Side-chain edits to a minibinder against a DUF3828 protein

The site on the DUF3828 domain-containing protein from Microseira wollei posed a mixed chemical problem. Aromatic rings and valines lay among lysines, glutamates and asparagines, spread over helices, strands and loops. A binder had to cover the nonpolar patches without stranding polar groups away from water. All structures and binding effects described here came from calculation, not from experiment.

Target: MSAWFTAQFSQFTNNSTTQKNQQPPLTPKQVITGYYQSATSNPEADLSFRSDAFKNYWKQKEQGNNKEEFFKNFQKVDVYSFQTLKESSTKAKLKVWLRYLTKKNKTTCESQIMELSFDQSQGQWLIDKVSDVKYNLDCRK

Starting binder, 69 residues: SESLYLLELGDDVVFNLSITYDEETDSYTIKIDNETVVVPNYSTEDITVDGLTLRVEVDDGEVSPEKVN

In the starting model, the binder's Y5, L7, L17, V63 and P65 gathered around the target's Y135, while binder L6 and V14 met the target's W58. Each variant was compared with the baseline, the best design up to that point. All edits refer to binder residues.

The first variant, E8F/V13P, was predicted to bind far better than the start. In the binder's loop, E8 had rested against target V130. F8 kept that contact and a backbone hydrogen bond to Y135, and also reached F54, W58 and V133, a nonpolar group that plausibly suited a ring better than a carboxylate. V13 had only grazed target Y57, whereas P13 lay against K61, which also gained a salt bridge with binder D33. The two edits shared the credit, and this became the baseline.

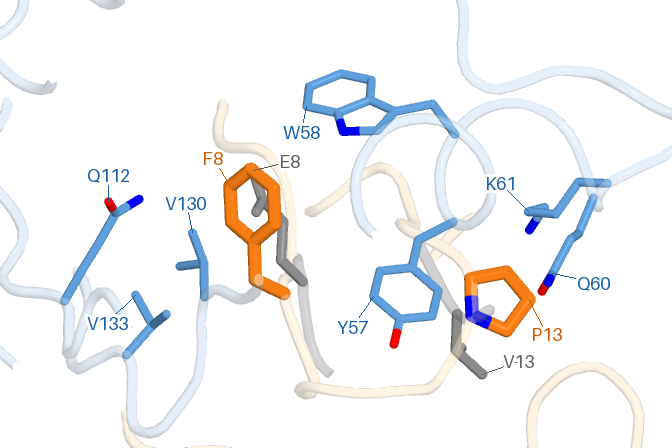
E8F/V13P near target Y57, W58, K61, V130 and V133, with old side chains in gray, new ones in orange and target residues in blue. In every panel, a dashed line is a polar contact in that particular model; the discussion ignores those that don't recur across predictions.

P13Y/Y28Q/E62I was strongly disfavored by the calculation. Y13 exchanged the proline's contact with target K61 for a backbone hydrogen bond to Y57. Position 28 stayed marginal to target N136, and I62 leaned on L137 as the glutamate had. These modest changes did not explain so large a loss.

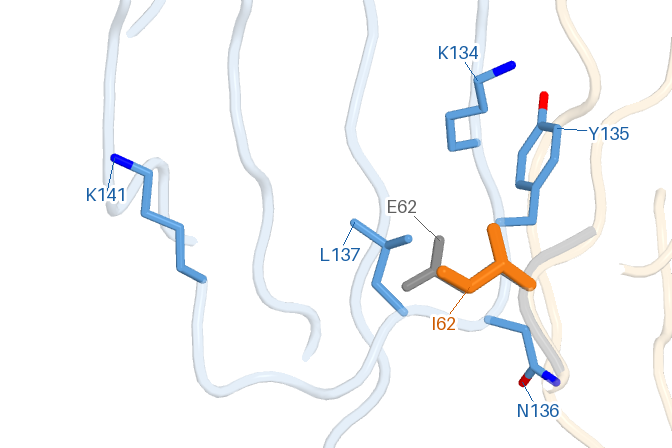
E62I beside target K134, Y135, N136, L137 and K141.

Y5F/D12G left predicted binding about the same, so the baseline stood. On the binder's first strand, Y5 had touched target T108, E110 and Y135 and hydrogen-bonded to the backbone of N136. F5 lost that bond and the E110 contact but lay against T108, Y135 and N136, suggesting that the hydroxyl was dispensable. Loop position 12 only brushed target Y57 in either form.

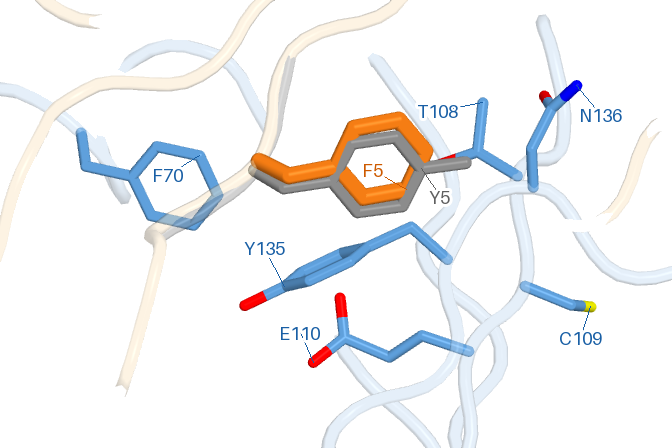
Y5F among target T108, E110, Y135 and N136.

For L4R/D11M/F15E/E62H, the calculation predicted far worse binding, and it found no reliable placement for the binder. In the baseline, D11 had made a hydrogen bond to target Y57 and a salt bridge with K129, neither of which methionine could reproduce. F15 had rested on target K61, binder E62 on L137, and L4 loosely near F70, N73 and F74. No single edit could be blamed.

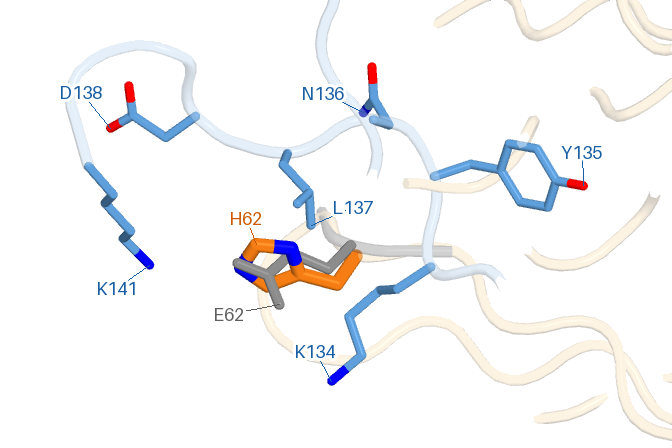
E62H near target K134, L137, D138 and K141, with the variant laid onto the earlier design's pose.

L4F/E62Y was also predicted to bind far worse, again without a dependable complex. Both edits put aromatic rings on strands, one where leucine had skimmed target F70, N73 and F74, the other where glutamate had met L137. Added bulk or lost charge might have mattered, but there were no new contacts to inspect.

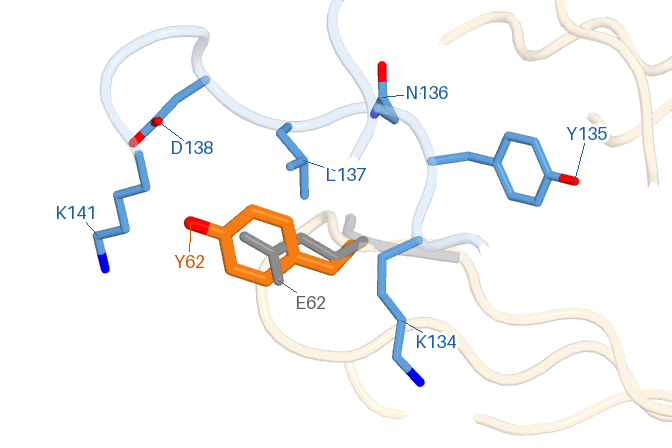
E62Y alongside target K134, L137, D138 and K141.

The calculation heavily disfavored P13I/E62F and could not settle on a binding arrangement. Isoleucine removed the backbone constraint of the proline next to target K61, and phenylalanine replaced the acid beside L137. Binder E62 had now been changed to four different residues with poor results, though always in company.

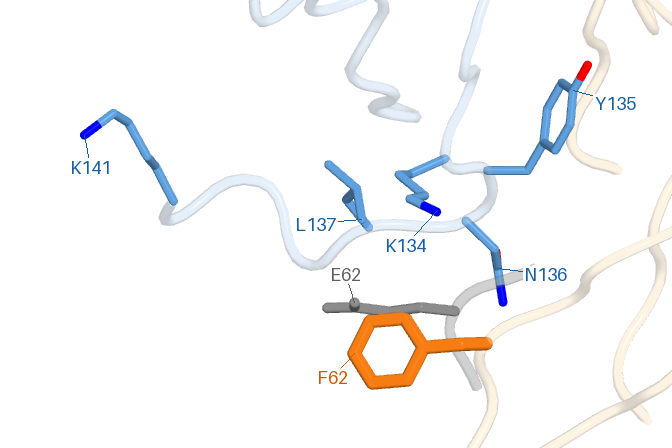
E62F with target K134, Y135, N136, L137 and K141.

F8E/N16F was predicted to bind worse. The restored glutamate made only glancing contact with target V130, V133 and Y135, no longer reaching F54 or W58. The binder's D11 and D33 also lost their salt bridges. F16 found new packing on target N66, E69 and F70, where asparagine had merely brushed N65, yet the pair still fell short. This supported, without proving, the value of the ring at position 8.

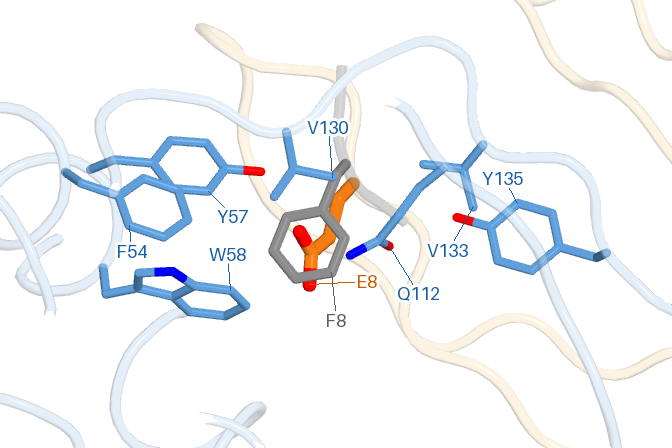
F8E facing target F54, W58, V130, V133 and Y135.

Y5F/L7E/I19T/V63I was strongly disfavored, and its docking was too uncertain to interpret. The binder's L7 and V63 had both packed against target Y135, with V63 also bonded to it backbone to backbone, and I19 had covered N136. Since Y5F had been tolerated earlier, suspicion fell on the other edits. A charge at 7 and a hydroxyl at 19 could have spoiled the nonpolar cover over this target loop.

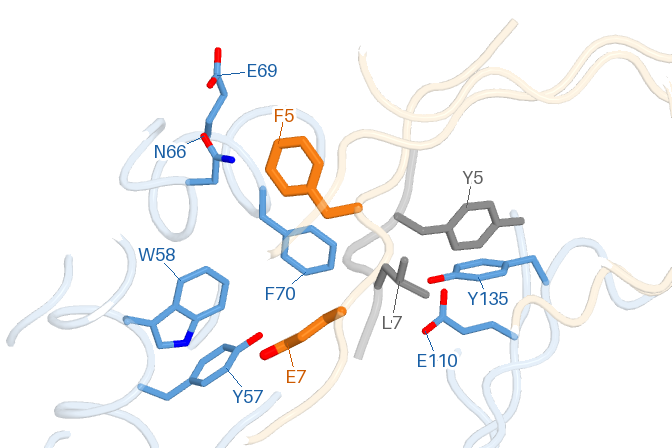
Y5F/L7E with target W58, F70, E110 and Y135.

Y5F/D12G/V14I was favored by the calculation and became the baseline. It differed from the neutral Y5F/D12G variant only by V14I, which tied the gain to that edit in this setting. F5 again lay on target T108, Y135 and N136, and G12 stayed peripheral. Like valine, I14 packed against target Y57 and W58, although the valine's backbone hydrogen bonds to Y57 and N65 were gone. The extra carbon may have fitted the aromatic pair more closely, but the contacts alone did not show this.

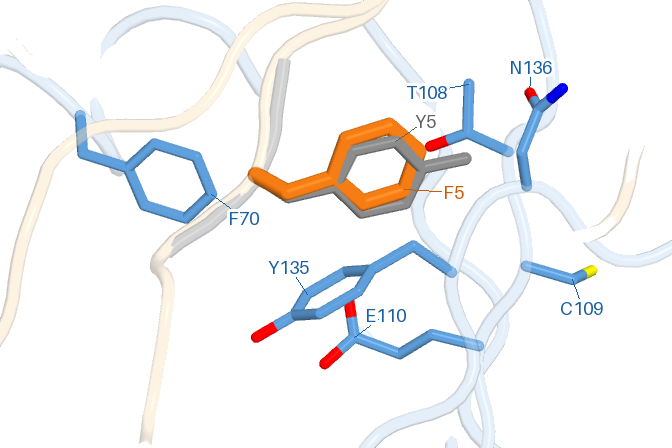
Y5F next to target F70, T108, E110, Y135 and N136.

Better binding was predicted for G10S/T20I/T36E/P65V, and these edits were carried forward too. None of the new residues held a steady contact with the target. G10's backbone bond to target V130 and P65's packing on Y135 disappeared, as did F8's contact with F54 and D11's with Y57. In exchange, binder F5 reached target E110, L6 reached N66 and F8 reached Y57. I14 in this model also lay against target K61 and E62, with backbone hydrogen bonds to K61 and N66. The benefit seemed indirect, perhaps a reseating of the binder, and could not be assigned to one edit.

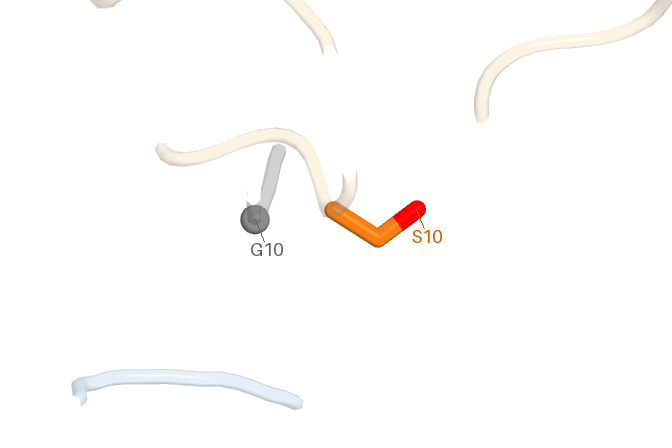
G10S, with the old binder laid onto the new pose and no target residue close enough to be drawn.

L4F/I14D was predicted to bind far worse. D14 formed a salt bridge with target R50 but abandoned the isoleucine's packing on Y57, W58, K61 and E62, along with its backbone bonds. Binder F8 lost Y57 and V133, and position 4 moved from target N73 to F70. An ion pair was probably a poor trade for nonpolar cover of the aromatic helix face.

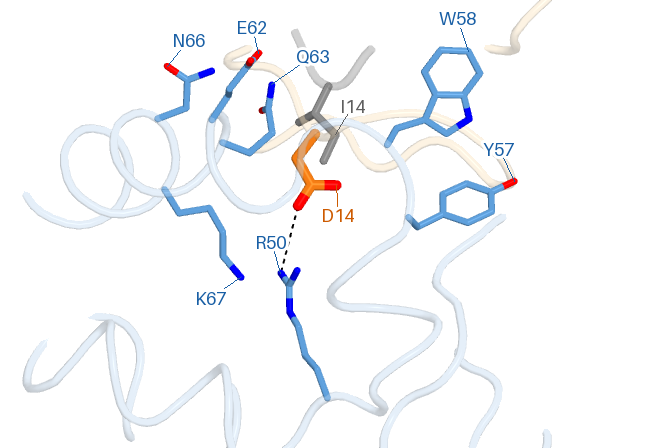
I14D near target R50, Y57, W58, E62 and N66.

The calculation disfavored L4M/I14V, though less severely. M4 kept the leucine's contact with target N73, while V14 held only Y57. Binder L6 lost N66 and P13 lost Q63, despite the return of the salt bridge between binder D33 and target K61. Together with the earlier gain from V14I, this pointed to the shorter side chain at 14 as the likely cause.

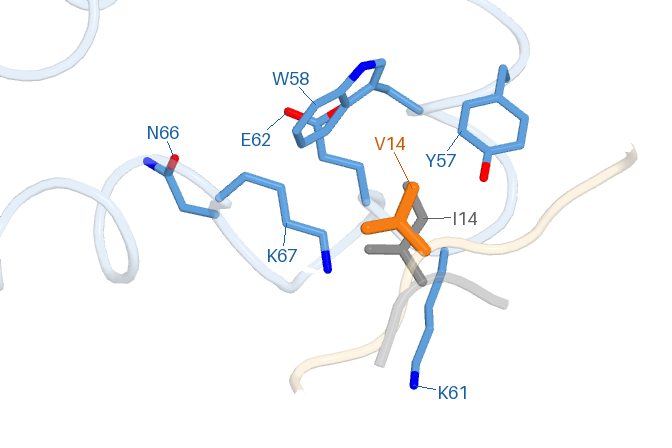
I14V beside target Y57, W58, K61, E62 and N66.

With L7W/I14A/E62D, predicted binding was far worse and no trustworthy complex emerged. Tryptophan added bulk where leucine had met target Y135, and alanine removed most of the side chain that had covered Y57 and W58. Aspartate kept the charge at binder position 62 but shortened its reach toward L137. Any of these could have contributed.

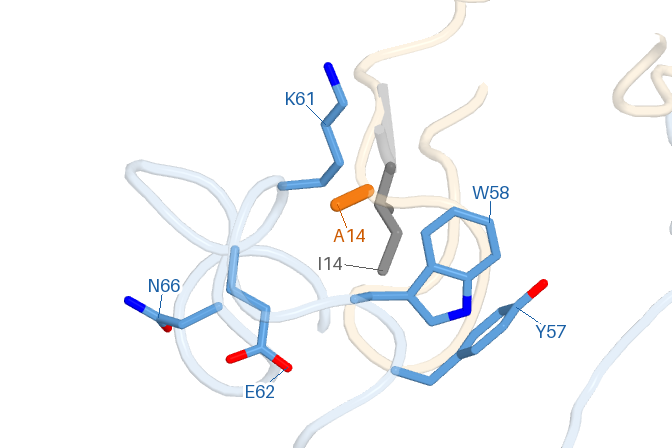
I14A opposite target Y57, W58, K61, E62 and N66.

L4M/F5N/F8V/L17V was heavily disfavored, leaving the binder's position unresolved. It removed the F5 ring from target T108, E110, Y135 and N136 and the F8 ring from Y57, W58, V130 and V133. It also shortened L17 beside Y135 and altered the residue facing N73. The combined loss of nonpolar surface was a plausible explanation.

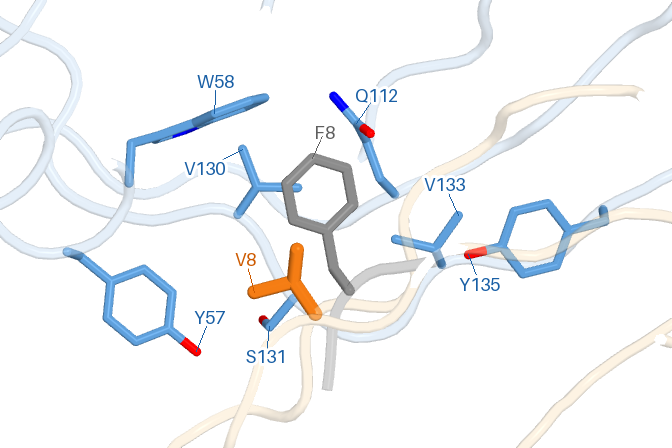
F8V among target Y57, W58, V130, V133 and Y135.

The prediction for F5R/L7M/L9P was far worse binding, with the binder shifted on the target. R5 hydrogen-bonded to target T108 and touched N136 but gave up E110 and Y135. M7 still met Y135, and position 9 remained marginal. Binder L6 lost its backbone bond to Y135 and its contact with N66. Either the missing ring or the constraint of a new loop proline might have unseated the first strand.

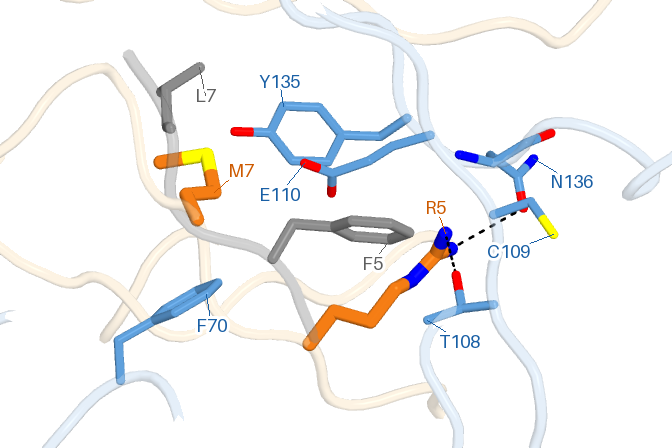
F5R/L7M near target F70, T108, E110, Y135 and N136.

F5L/N16D was predicted to bind far worse as well. Of the phenylalanine's partners, L5 retained only target Y135. D16 gained a hydrogen bond to target N65, and binder S10 and G12 made new backbone bonds, but L4, L6 and P13 lost their contacts with N73, N66 and Q63. Leucine apparently could not span the surface that a flat ring had covered, although the new charge at 16 may have shared the blame.

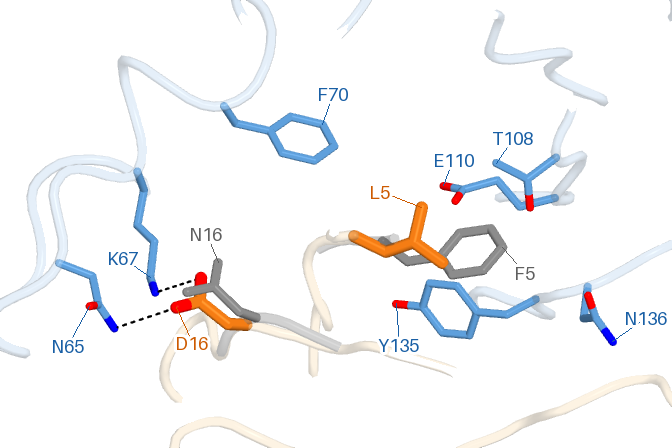
F5L/N16D with target N65, F70, T108, E110, Y135 and N136.

The best design overall carried Y5F/E8F/G10S/D12G/V13P/V14I/T20I/T36E/P65V. It was predicted to bind far better than the start, with a confidently modelled interface.

Final binder: SESLFLLFLSDGPIFNLSIIYDEETDSYTIKIDNEEVVVPNYSTEDITVDGLTLRVEVDDGEVSVEKVN

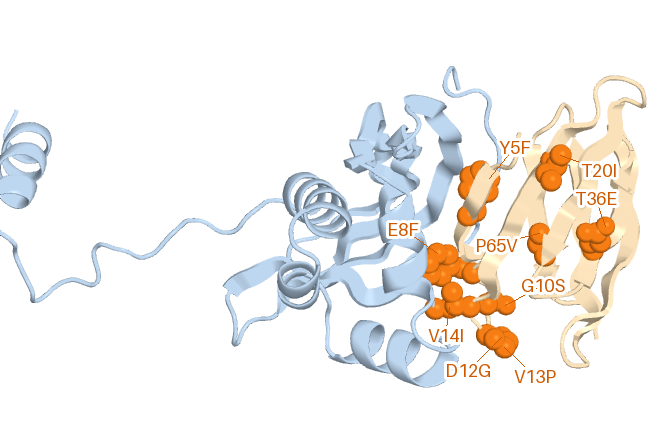
The whole final complex, with the target in pale blue, the binder in pale orange and side chains that differ from the start as orange spheres.

The predictions favored nonpolar cover of two neighboring target surfaces. For the one formed by Y57, W58, V130 and V133, they favored phenylalanine at binder position 8 and isoleucine at 14, supported by L6 against W58 and F70 and with proline at 13. Support for a single residue was clearest for isoleucine over valine at 14. For the surface around target Y135 and N136, they favored an aromatic ring at 5, with or without a hydroxyl, and retained the aliphatic L7, L17, I19 and V63. Backbone hydrogen bonds from binder positions 6, 8 and 63 to Y135, and from G61 to N136, completed that side.

The calculation disfavored variants that put charged or smaller side chains at binder positions 5, 8 or 14, even when a new salt bridge or hydrogen bond formed. Every variant that replaced binder L4 or E62 also lost ground, so keeping them was the safer choice, although neither was changed alone.